# Side-chain changes in a minibinder for a Knr4/Smi1-like protein

The target was a Knr4/Smi1-like domain-containing protein from Pseudomonadota: MKQDWERLEAWLRLNEAKTLADLNSPATTTAIQDLERRLGCSLPSGYIECLKIHAGQQGKAKWLFDGNEFLSLQNVILSWATWNDLLEDGDLEGSTAQSDKGIQAVWWSRGWIPFASNGGGDFLCLDMTPASGGRSGQVIEIFHDFPARKLVAPDFNSWFSNFVGSKLG

The starting design was an 80-residue minibinder: LRVEALTINPQGRVDMDELIRYLQDFLRQHPEYATPDARRAIEMVERAHQMLVARGWPRHIPIQSAKFFLRHFRRKFLGE

The site combined a target helix bearing L78, T82, W83, D85, L86 and D89, the strand residues D122 and F123, and surrounding loops. The binder laid its third helix across this surface, with its second helix near target K60 and W63, and a loop and its second strand beside target D145.

Nothing was measured: all structures and effects on binding were computed predictions. Each mutant was made from the running best, initially the starting design, and compared with it.

## The third helix and the strand before it

Upon F68L, the complex was predicted to form far less readily. The binder's third-helix phenylalanine had nestled against target T82, W83 and F123, whereas the mutant could not be placed reliably. Leucine is also hydrophobic, but probably lacked the ring's breadth.

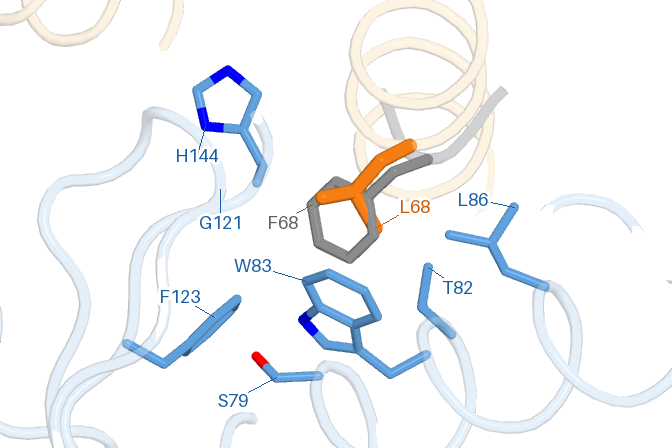
F68L is shown near target T82, W83 and F123, with the old side chain gray, the new one orange and target residues blue. These views use one predicted model apiece and draw its polar contacts as dashes; only those that persist from model to model count as bonds in the text.

All told, the P62K mutant was expected to bind much more weakly. Proline, in the second strand, had rested against target D145. Lysine might have paired with that acid, yet no dependable arrangement emerged, suggesting that proline's shape or backbone restraint mattered more.

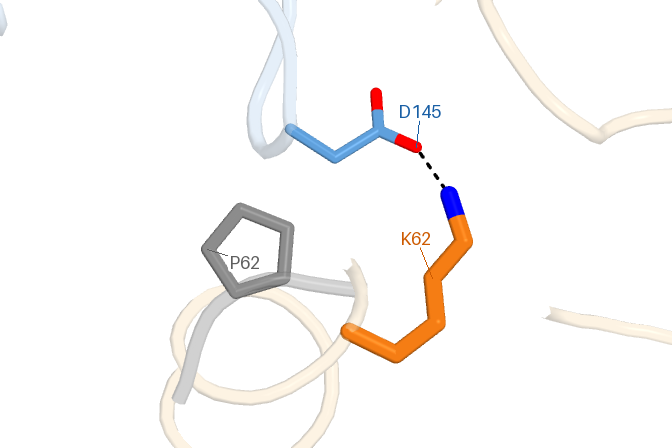
P62K is shown beside target D145.

According to the structural model, R71H decreased binding. The third-helix arginine had lain along target T82, D85 and L86, forming salt bridges to D85 and D89. Histidine, shorter and mostly neutral, kept only the L86 contact, which plausibly explained the decline. Elsewhere, binder F68 gained contact with target G121, and binder S65 lost a hydrogen bond to target H144.

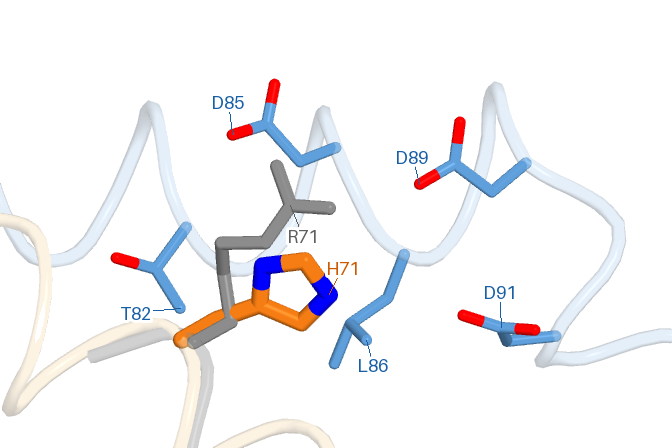
R71H is shown with target T82, D85, L86 and D89.

R75I was a large predicted loss for binding. One turn along the helix, this arginine had touched target A81 and T82 and paired with D85. Isoleucine met only target L78, and that nonpolar contact apparently could not replace arginine's reach and charge.

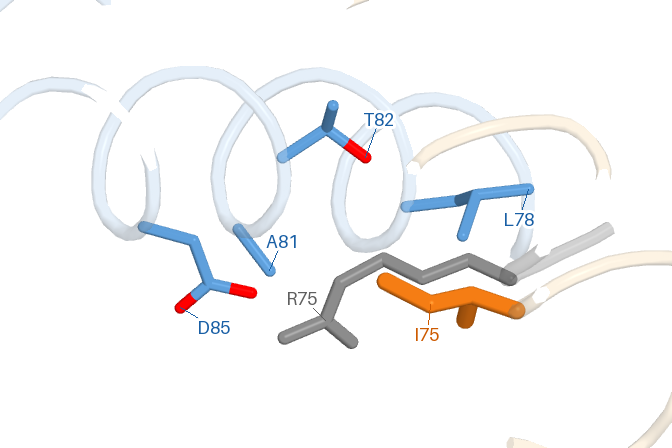
R75I is shown with target L78, A81, T82 and D85.

With F68A, the binder was modelled to grip far worse. Alanine removed the ring that had met target T82, W83 and F123, and the binder's placement became uncertain. Like leucine, it pointed to a need for aromatic bulk.

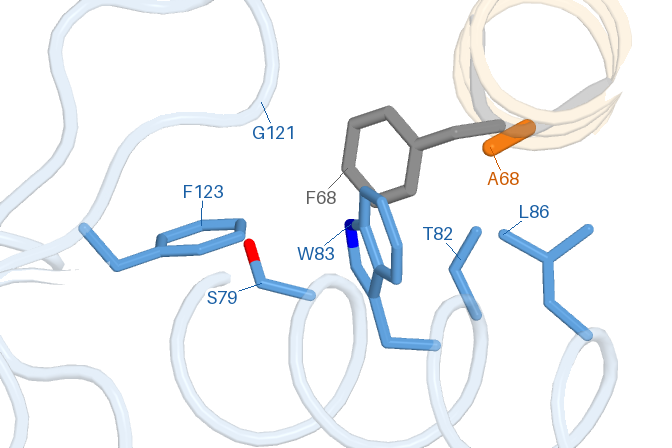
F68A is shown among target T82, W83 and F123.

Q64K was a probable improvement in modelled binding and became the running best. Glutamine, early in the third helix, had touched target L92 and hydrogen-bonded to S95. Lysine lay against both and reached target W107, while binder I61 lost contact with target D145. A long, positively charged side chain suits a tryptophan ring, which may explain the gain.

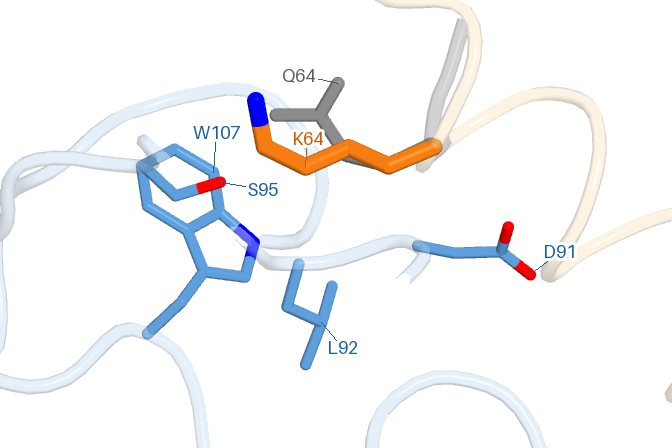
Q64K is shown with target L92, S95 and W107.

## The second helix and the target's glycine-rich loop

Upon V45E, the complex was computed to form much less readily. Valine, in the second helix, had only grazed target G119, and the mutant had no trustworthy placement. So slight a contact explained little, though a charge may have been poorly tolerated against this loop or within the binder's fold.

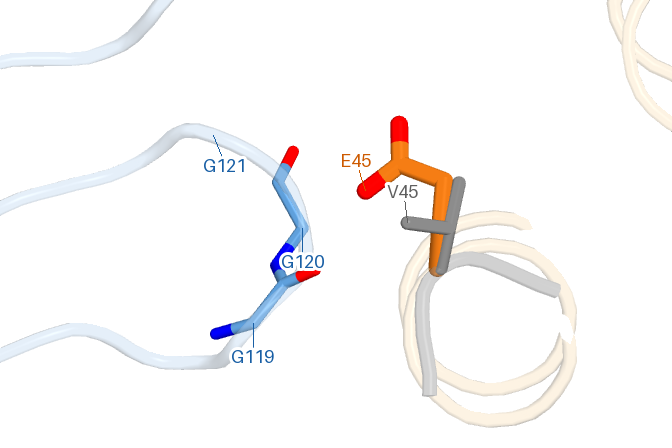
V45E, laid onto the earlier design's pose, is shown near target G119, G120 and G121.

Overall, the M44N mutant was predicted to bind more strongly, and the change joined Q64K in the running best. Both side chains leaned on target W63 from the second helix, and binder P58 lost contact with target F146. The contacts did not explain why the smaller, polar residue did better.

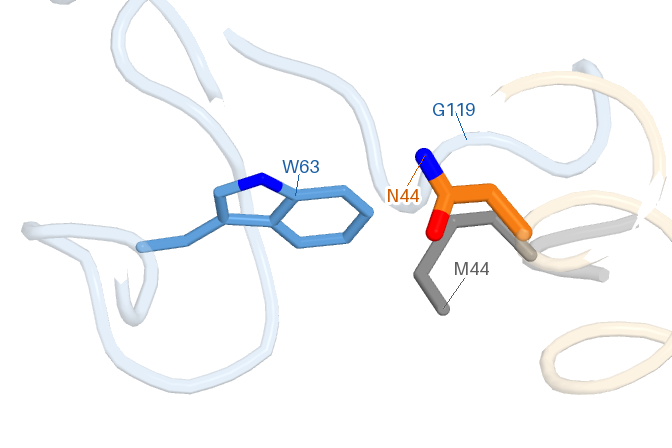
M44N is shown with target W63 and G119.

In the structural model, S65T left binding essentially unaffected and was not kept. Threonine preserved the third-helix serine's packing and side-chain hydrogen bond with target H144, but lost the bond to its backbone. Binder N44 gained a hydrogen bond to the backbone of target G59, binder A48 met target G119, and binder R40 approached the like-charged target K60. Binder F69 left target G121 and H144, and binder R71 left target L86. These shifts may have cancelled out.

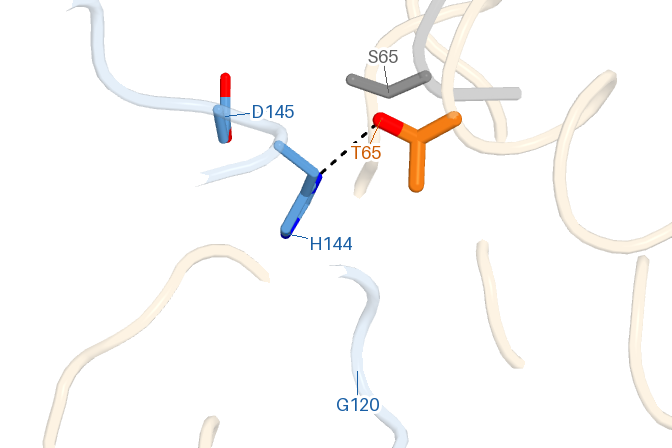
S65T is shown with target G120, H144 and D145.

## The binder's loop and the adjoining helix end

W57R was a predicted gain for binding and entered the running best. The loop tryptophan had covered target F143, D145 and F146. Arginine instead formed salt bridges with target D122 and D145, while binder I61 settled against target H144. Complementary charge appeared to suit this acidic patch better than aromatic packing.

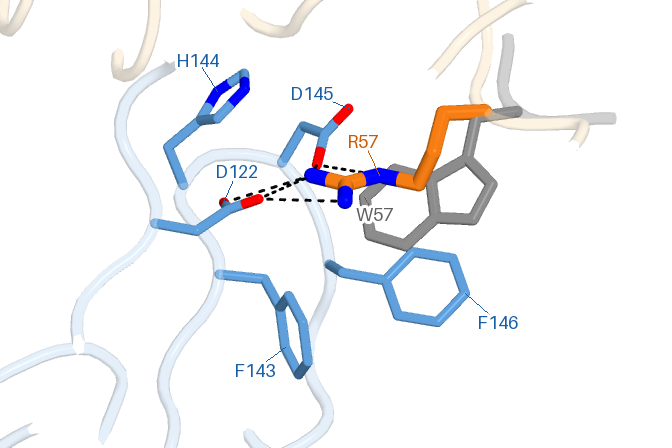
W57R is shown with target D122, F143, D145 and F146.

With M51E, the binder's predicted grip was about the same, and methionine stayed. Neither residue made lasting contact with the target from this second-helix position, so the new charge presumably had little to act on.

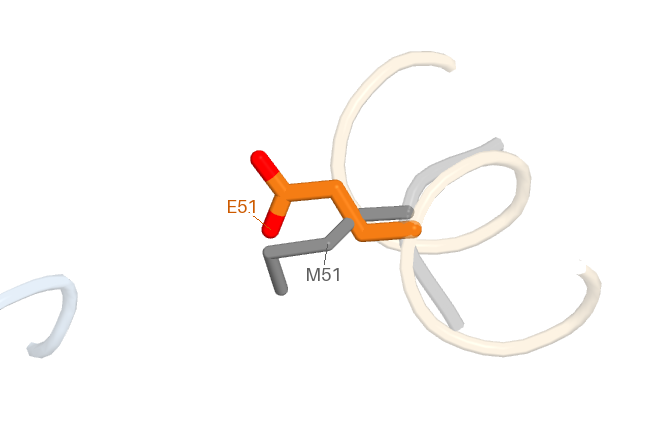
M51E is shown with no target residue close enough to draw.

L52Y was a probable wash in the model and was set aside. Leucine, in the second helix, had brushed target N118 and D122, and tyrosine brushed only N118. Binder P58 regained target F146, while binder R71 moved its salt bridge from target D85 to D91 and hydrogen-bonded to the D85 backbone. The larger ring itself seemed to find nothing useful.

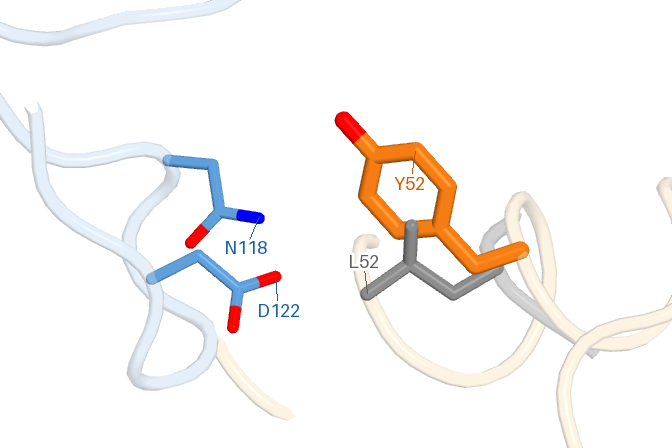
L52Y is shown near target N118 and D122.

## Contacts around the target's D91 and H144 loops

Upon K67R, the complex was predicted to form about as readily, so lysine remained. Either third-helix residue lay against target D91 and made a salt bridge with it, as befits an exchange of long, positive side chains.

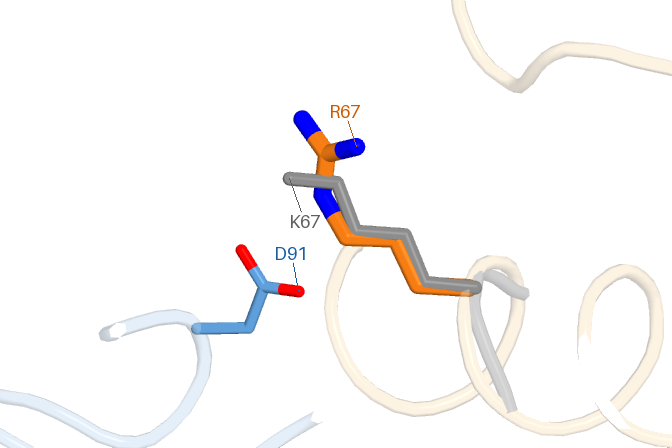
K67R is shown beside target D91.

On balance, the F69H mutant was expected to bind much the same and was not retained. The third-helix phenylalanine had rested on target G120, G121 and H144. Histidine still touched G120 and hydrogen-bonded to its backbone and to H144, perhaps offsetting the lost packing. Binder I61 shifted from target H144 to D145, and binder K76 lost a hydrogen bond to target N75.

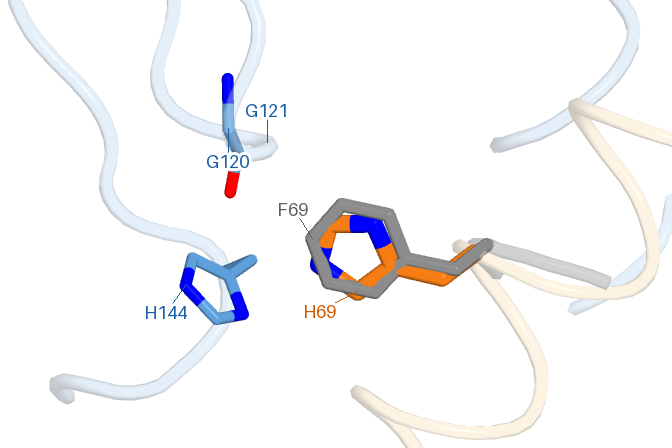
F69H is shown with target G120, G121 and H144.

According to the model, R57P decreased binding, and arginine stayed in the loop. Proline gave up the salt bridges to target D122 and D145 and made no persistent contact, supporting the inference that charge mattered here. Binder I61 also left target H144, while binder N44 met target G119.

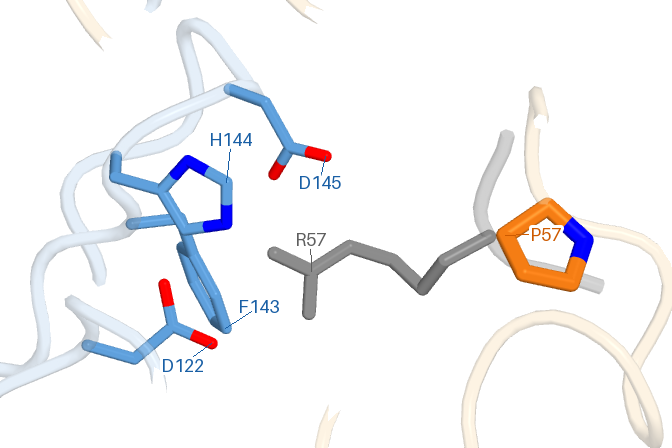
R57P is shown with target D122, H144 and D145.

I61K was roughly binding-neutral in the prediction and was not adopted. The second-strand isoleucine had touched target H144, and lysine added packing and a salt bridge with D145. The contacts did not explain the lack of gain, although binder R57 already engaged that acid.

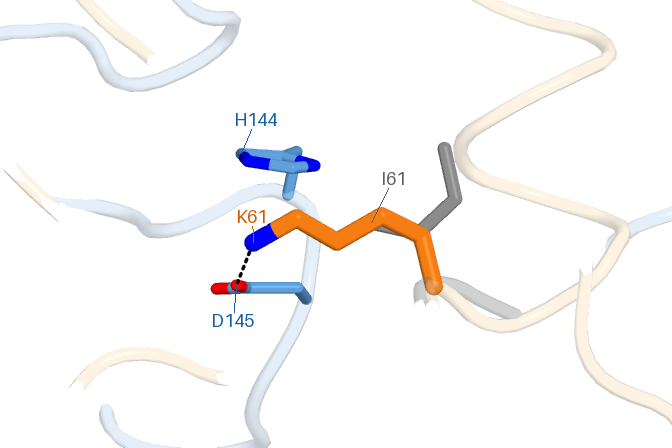
I61K is shown with target H144 and D145.

With K67I, the modelled grip was about the same, and the running best stood. Isoleucine lost the salt bridge to target D91 but lay against both D91 and L86. Binder R71 lost its contact with target T82 and its salt bridge to D85. Nonpolar packing may have compensated, or these interactions contributed little.

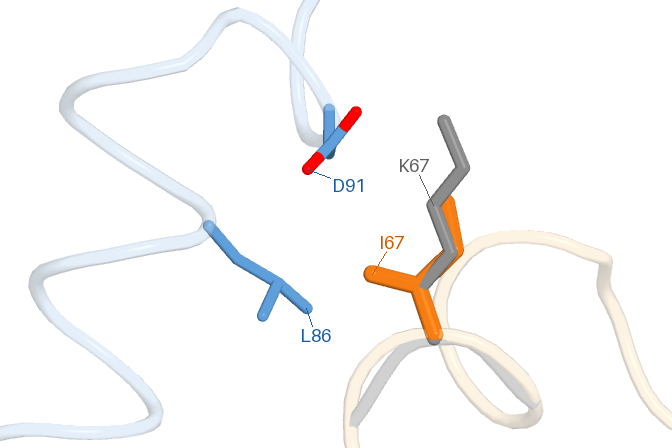
K67I is shown with target L86 and D91.

## The whole interface

The best design overall carried M44N/W57R/Q64K and was predicted to bind far better than the start, with a confidently modelled interface: LRVEALTINPQGRVDMDELIRYLQDFLRQHPEYATPDARRAIENVERAHQMLVARGRPRHIPIKSAKFFLRHFRRKFLGE

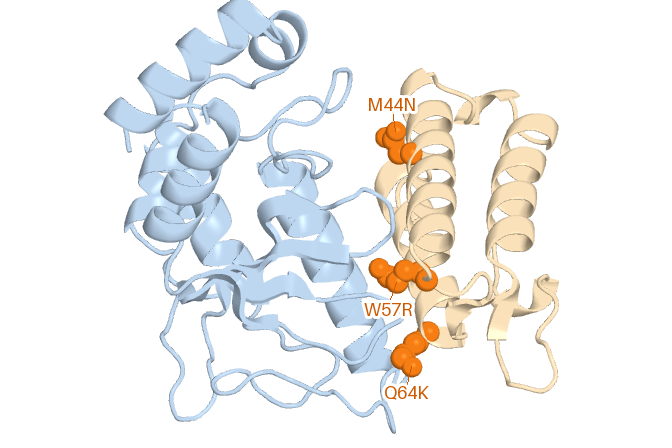
The final complex is shown with the target pale blue, the binder pale orange and the M44N/W57R/Q64K side chains as orange spheres.

The predictions favored a binder anchored by its third helix, with a large aromatic ring at position 68 against target T82, W83, L86 and F123, and long, positive side chains at 71 and 75 facing the acidic surface around target D85 and D89. Around that anchor they favored lysine at 64 reaching target W107, arginine at 57 pairing with target D122 and D145, proline at 62, and, for unclear reasons, asparagine at 44.

Binder positions 51, 52, 61, 65, 67 and 69 tolerated the changes tried without benefit, so an added salt bridge or hydrogen bond did not guarantee a predicted gain. The changes to avoid, by these predictions, were shrinking binder F68, replacing P62 with lysine, removing the arginines at 57, 71 or 75, and putting an acid at 45.